The binder covers a patch of the bacterial large ribosomal subunit protein bL25 made of several strands, part of a helix and the neighboring loops. Acidic and basic side chains lie among hydrophobic ones across this surface.

Target sequence: MAIELVAEPRAELGKEQAKKLRADNRLPGNVYGPGLPESRAISFNLHETEKTIKDHGRDAEYELVLEGQKYPVRIQDIELEPIYKDFLHIDLLVKGNG

The starting binder is an antibody Fv: VH: QVQLVQSGAEVKKPGSSVKVSCKASGGSISKGPISWVRQAPGQGLEWMGWIYASDGDTNYAQKFQGRVIITADESSNTAYMELNSLKSEDTAVYYCAKDSPGYYFKEVYVTTIALAIWGQGTMVTVSS VL: DIVLTQTPLSLPVSLGDQASISCRSSQSLLAGNGKNRLHWYLQKPGQSPKLLIYKATNRFSGVPDRFSGSGSGTDFTLKISRVEAEDLGVYFCSQTDPGGRSTFGAGTKLELK

All structures and binding effects described here are inferred by computation, not measured. The prefixes H: and L: mark the binder's heavy and light chains, target residues have no prefix, and numbering is sequential along each chain. Each mutant is made from and compared with the template, the best design so far.

## Mutant 1

What happens when H:D55N, H:D99T, L:R37M and L:G100L are combined?

Prediction: The mutant is expected to be a much weaker binder. In the template, H:D55 forms salt bridges with R74 and K95, and L:R37 with D91, while the other mutated residues make little contact. The mutant cannot be placed reliably on the target. Lost charge pairing is a plausible cause, though no mutation is isolated.

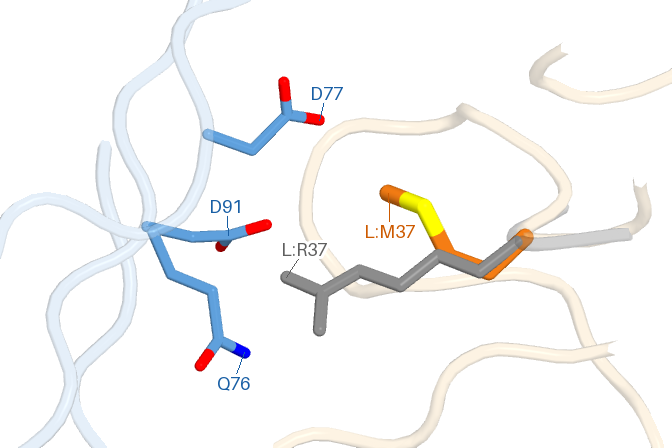
L:R37M overlaid on the template's pose near Q76, D77 and D91, with the old side chain gray, the new one orange and target residues blue. Each close-up shows one of several predicted models, with close polar atoms joined by dashes; some don't hold up in repeat predictions, and the text doesn't count them.

## Mutant 2

What does L:R37M, in CDR-L1, do alone?

Prediction: Predicted affinity is far lower, again with no dependable pose. Methionine is long but uncharged and cannot replace arginine's salt bridge to D91, suggesting that this acidic part of the strands needs a positive partner.

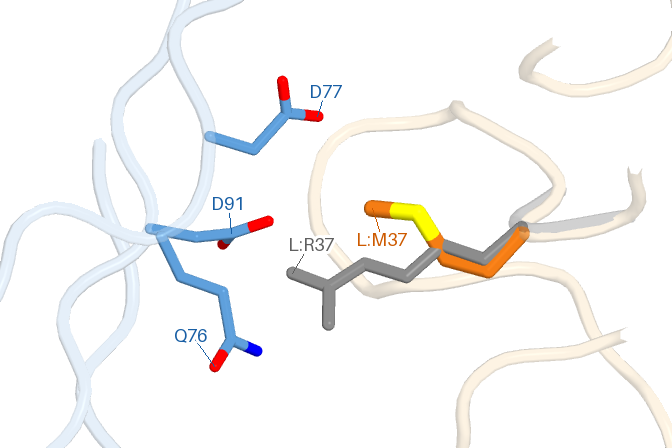
L:R37M overlaid on the template's pose beside Q76, D77 and D91.

## Mutant 3

How does H:S100F in CDR-H3 fare?

Prediction: It is predicted to destabilize the complex. The serine has no steady target contact, and phenylalanine only grazes R58. Meanwhile H:V108 leaves F87 and L:P98 loses its backbone hydrogen bond to Q76, so the bulky ring may disturb the surrounding fit.

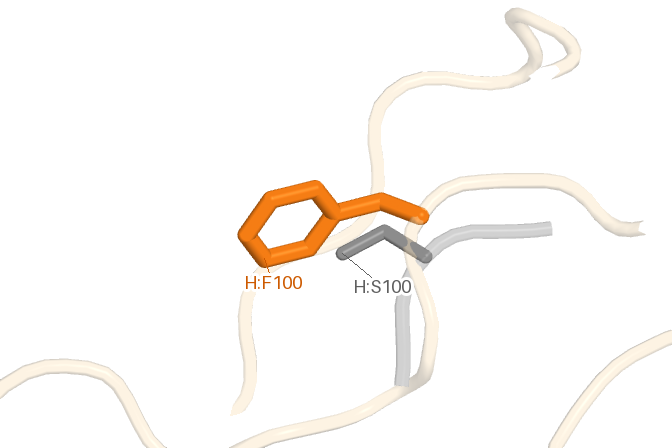
H:S100F, with no target residue close enough to draw.

## Mutant 4

What follows from reversing a CDR-H2 charge with H:D55R?

Prediction: A much weaker binder is expected. Aspartate pairs with R74 and K95, whereas arginine would bring like charges together. Repulsion is a reasonable inference, although the mutant has no reliable pose to inspect.

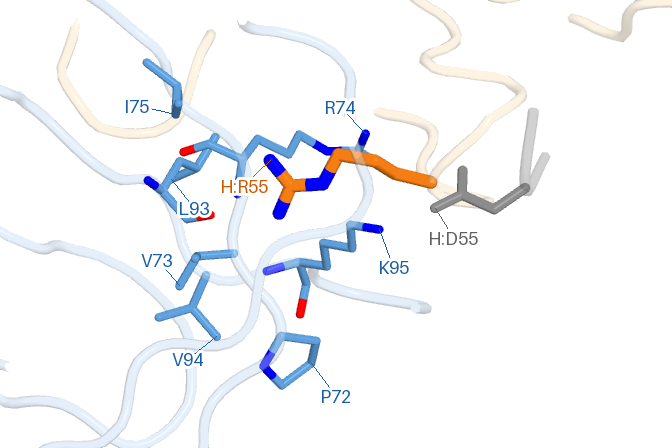
H:D55R overlaid on the template's pose near R74, L93 and K95.

## Mutant 5

What is the effect of H:T112K in CDR-H3?

Prediction: The mutation is predicted to destabilize the complex greatly. Threonine has no lasting contact with the target, and the lysine mutant settles into no clear binding position. The contacts do not explain this result.

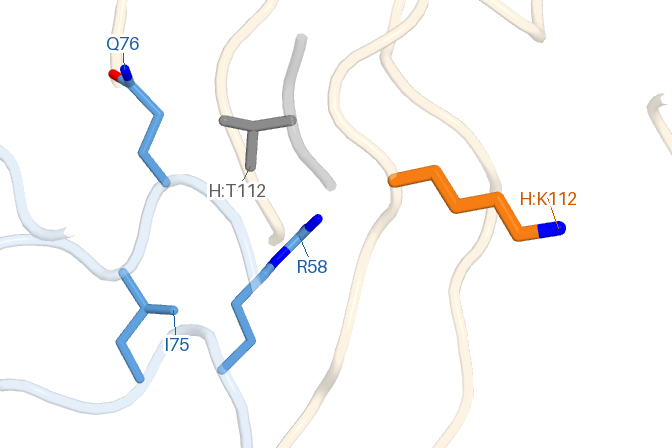
H:T112K overlaid on the template's pose near R58, I75 and Q76.

## Mutant 6

How do H:T58R, H:S100A, L:N33H and L:G100P act together?

Prediction: Predicted affinity is much lower. In CDR-L1, L:N33 rests against H89, but histidine only brushes N30, H89 and D91. H:R58 loses threonine's faint contact with N97, and H:A100 stays off the target. Although L:P100 gains packing against L93, the binder shifts, separating H:V108 from F87 and breaking the L:P98 hydrogen bond to Q76. The rearrangement may cost more than it gains.

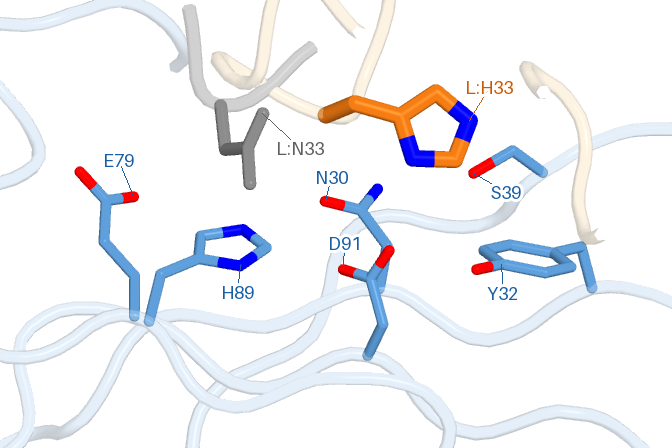
L:N33H with nearby target residues including N30, H89 and D91.

## Mutant 7

What do the adjacent CDR-H3 mutations H:K106F and H:E107K do?

Prediction: This mutant is expected to be a stronger binder and becomes the template. H:K106 hardly reaches K54, whereas phenylalanine packs against it, plausibly replacing like-charge repulsion with contact along lysine's hydrocarbon stem. H:E107 has no steady partner, but the new lysine hydrogen bonds to the D55 backbone, lies against G57 and forms a backbone-to-backbone hydrogen bond with R58.

H:Y103 also gains packing with K85, and H:V108 with I53. The loop seems to fit the end of the helix more closely, though the credit belongs to the pair.

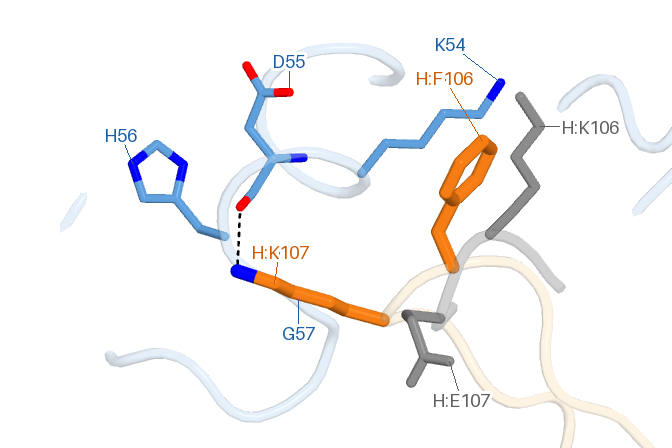
H:K106F and H:E107K beside K54, D55, H56 and G57.

## Mutant 8

What if CDR-H3 takes H:F105G and H:I113N?

Prediction: The pair is predicted to destabilize the complex. Glycine gives up the ring's packing against K54 and K85. Isoleucine sits against D77, while asparagine only skims Q76 and D77. H:Y104 takes over contacts with L80 and K85 from H:Y103, apparently without making up for the lost nonpolar surface.

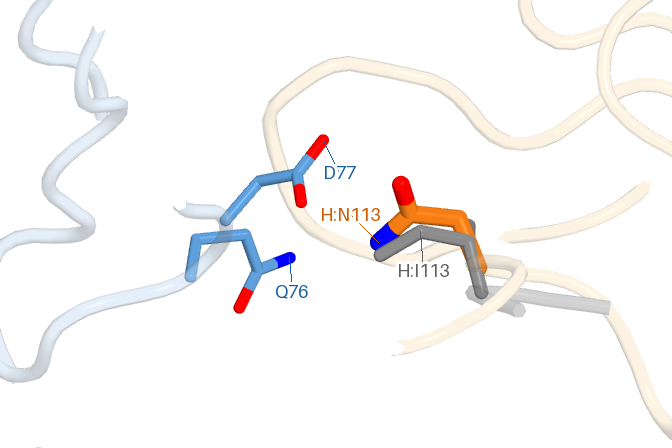
H:I113N beside Q76 and D77.

## Mutant 9

Where do H:F105M, H:V110R, H:I113M and L:G100A lead?

Prediction: The result is expected to be a far weaker binder. H:M105 loses phenylalanine's contacts with K54 and K85, and H:R110 trades valine's packing against L80 for glancing contact with R58 and I78. H:M113 still meets D77, while L:A100 loses a faint touch on Q76. Poorer hydrophobic packing by CDR-H3 may be responsible.

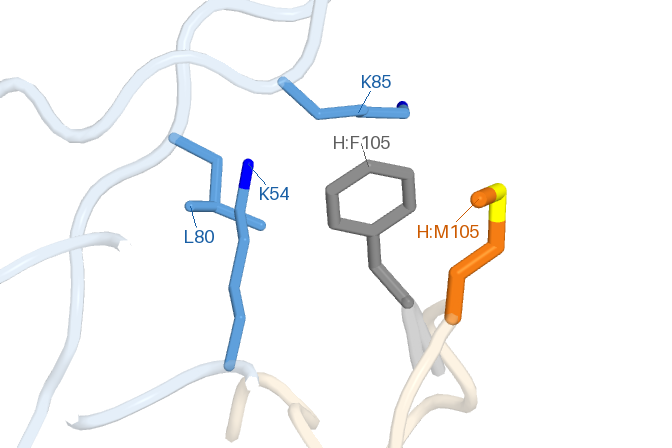
H:F105M near K54, L80 and K85.

## Mutant 10

How does the complex respond to L:N33S in CDR-L1?

Prediction: Predicted affinity is higher, and the mutation joins the template. Serine keeps asparagine's contact with H89 and also packs against E79, so a smaller polar side chain may sit more comfortably on these strands. Farther away, H:K31 gains a salt bridge to D59, H:D57 meets G96 and H:I113 meets Q76.

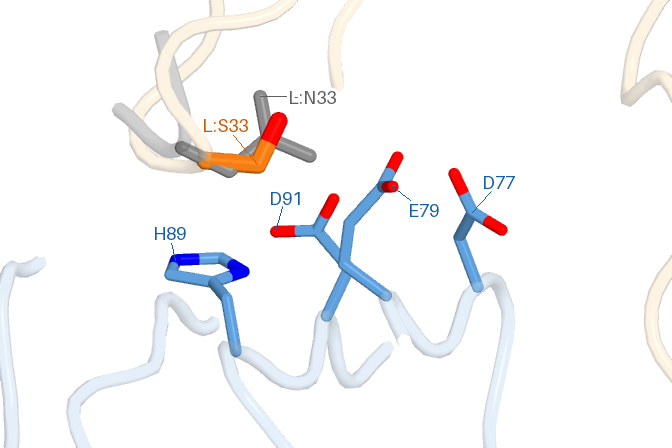
L:N33S beside D77, E79, H89 and D91.

## Mutant 11

What comes of H:D57N, H:F105M, H:K107Y and H:Y109F?

Prediction: Together they are predicted to destabilize the complex. In CDR-H2, H:N57 reduces a salt bridge with R74 to a hydrogen bond. In CDR-H3, H:M105 leaves K54 and K85, and H:Y107 loses the bonds to the D55 and R58 backbones. H:F109, lacking tyrosine's hydroxyl, moves from R58 and D59 to L80. The binder shifts, and new contacts, including an H:D99 salt bridge to R58, seem insufficient to compensate.

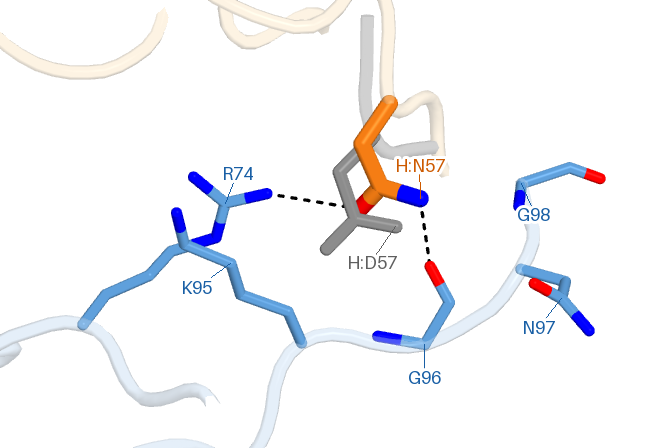
H:D57N near R74, K95, G96, N97 and G98.

## Mutant 12

How do H:Y103F in CDR-H3 and L:G99S in CDR-L3 fare?

Prediction: Predicted affinity is lower. Phenylalanine preserves tyrosine's packing with K85, and serine presses against Y32 where glycine lightly touches Y32, Q76 and L93. These contacts offer no clear reason for the decline.

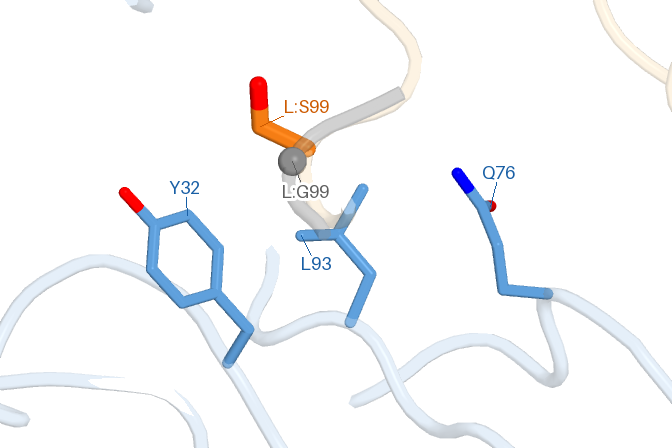
L:G99S beside Y32, Q76 and L93.

## Mutant 13

What does adding a methyl group to CDR-L1 with L:G32A do?

Prediction: A weaker binder is expected. Both residues just graze R10, N30 and H89, so local contacts do not explain it. The H:K31 salt bridge to D59 disappears, hinting at an indirect effect.

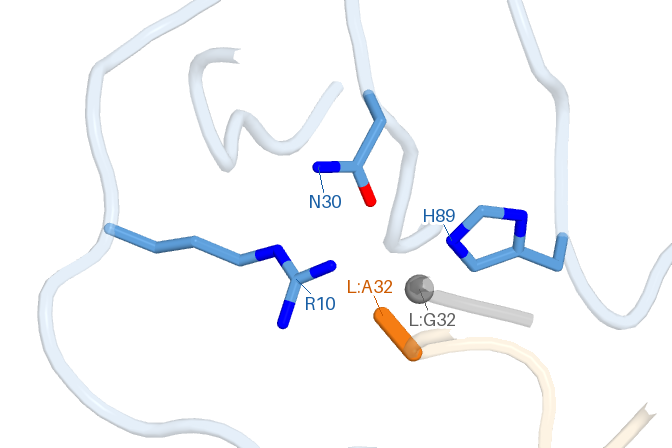
L:G32A near R10, N30 and H89.

## Mutant 14

What happens with H:Y52F, H:Y109R, L:G32R and L:S33I?

Prediction: The set is predicted to destabilize the complex severely, and no trustworthy pose emerges. In the template, H:Y52 lies against R74, H:Y109 holds R58 and D59, L:G32 sits near R10, and L:S33 meets E79 and H89. The new arginines may repel R58 and R10, or isoleucine may crowd a polar site, but these effects cannot be separated.

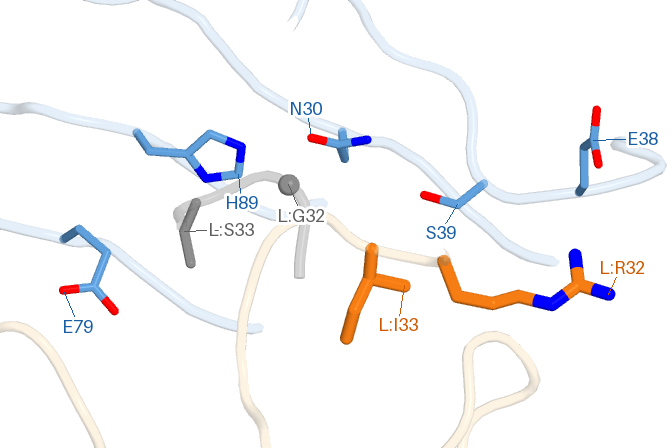
L:S33I and L:G32R overlaid on the template's pose near N30, E79 and H89.

## Mutant 15

What is the net effect of H:I34V, H:G102Y, L:G32S and L:S33N?

Prediction: Predicted affinity is about the same, so the template stays. Neither heavy-chain position holds the target before or after. L:S32 gains packing with L13 and H:V108 with I78, while L:N33 keeps H89 but loses E79, as does L:K55. The gains and losses may cancel.

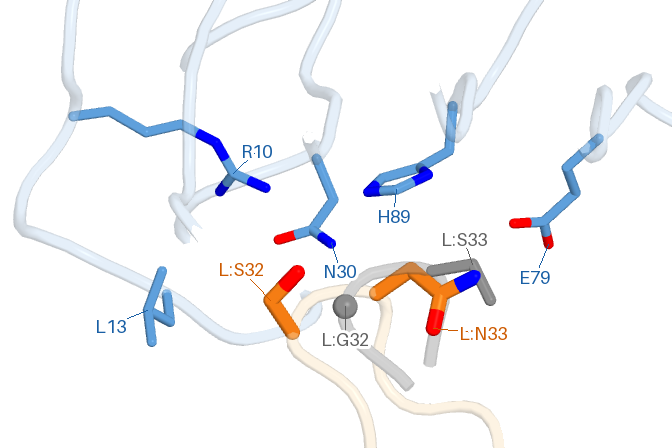
L:G32S and L:S33N near R10, L13, N30, E79 and H89.

## Mutant 16

How does pairing H:Y109W with L:K55R turn out?

Prediction: This is expected to be a much weaker binder. Tryptophan retains tyrosine's packing and hydrogen bonds at R58 and D59. In CDR-L2, however, arginine loses lysine's salt bridges to D77 and E79, although L:K35 picks up D77. H:I113 and L:R37 also lose contacts with Q76. Either larger side chain could be upsetting the fit along this strand.

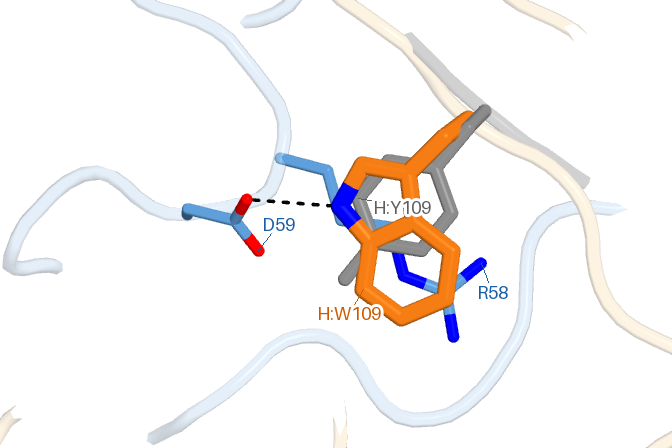
H:Y109W beside R58 and D59.

## Mutant 17

What if L:K55R comes with H:D57Q instead?

Prediction: Predicted affinity is lower. Here L:R55 pairs with D77 but not E79. H:Q57 still lies against K95 and G96, but offers R74 a hydrogen bond in place of a salt bridge, and H:D55 loses its bridge to K95. Reduced charge pairing on both chains is a likely explanation.

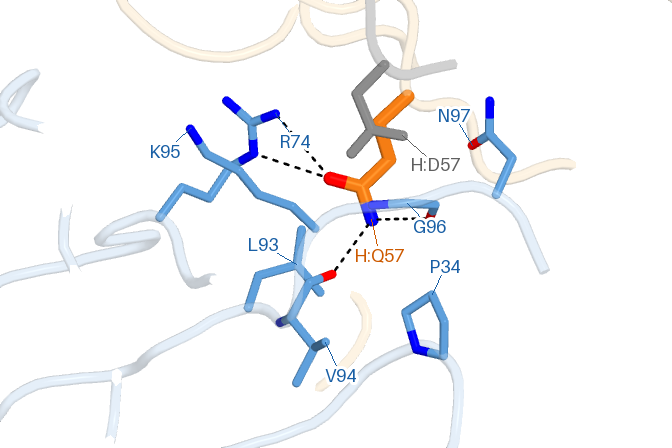
H:D57Q with nearby target residues including R74, V94, K95 and G96.

## Mutant 18

What results from H:I34V, H:G102V, H:Y103L and H:I113T?

Prediction: The combination is predicted to stabilize the complex and is carried forward. Like the residues they replace, the valines make no steady target contact. In CDR-H3, leucine preserves packing with K85, and threonine keeps D77 while releasing Q76. L:R37 exchanges its hydrogen bond to Q76 for a salt bridge with D77, and H:Y52 now bonds to Q76. This reorganization may outweigh the lost contacts of H:K31 with D59 and H:K107 with G57, but no single mutation can be credited.

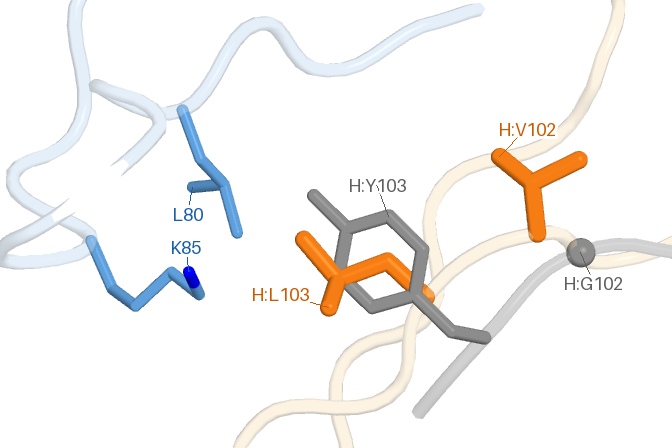
H:Y103L and H:G102V near L80 and K85.

## What the target wants

Mutant 18 is the best design overall, with far higher predicted affinity than the start. It carries H:I34V, H:G102V, H:Y103L, H:K106F, H:E107K, H:I113T and L:N33S.

Final sequence: VH: QVQLVQSGAEVKKPGSSVKVSCKASGGSISKGPVSWVRQAPGQGLEWMGWIYASDGDTNYAQKFQGRVIITADESSNTAYMELNSLKSEDTAVYYCAKDSPVLYFFKVYVTTTALAIWGQGTMVTVSS VL: DIVLTQTPLSLPVSLGDQASISCRSSQSLLAGSGKNRLHWYLQKPGQSPKLLIYKATNRFSGVPDRFSGSGSGTDFTLKISRVEAEDLGVYFCSQTDPGGRSTFGAGTKLELK

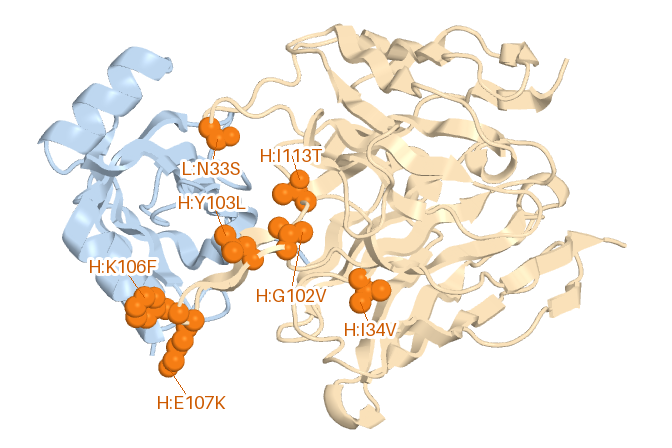
The final complex, with the target pale blue, the binder pale orange and side chains that differ from the start as orange spheres.

The predictions favor complementary charges on both chains. The aspartates H:D55 and H:D57 face the basic patch of R74 and K95, while L:R37 and L:K55 face the acidic patch of D77, E79 and D91. The evidence is most direct for H:D55 and L:R37, each mutated alone.

In CDR-H3, they favor hydrophobic side chains at H:103, H:105, H:106, H:108 and H:110, covering I53, L80, F87 and the lysines K54 and K85. H:K107 and H:Y109 add hydrogen bonds where the helix runs into a loop. In CDR-L1, a small polar serine at L:33 suits E79 and H89.

The predictions argue against removing or reversing the paired charges, and against phenylalanine at H:100, lysine at H:112 or alanine at L:32, even though these positions have little target contact. Replacing H:F105, H:Y109 or L:K55 is also disfavored, although that evidence comes only from combined mutations.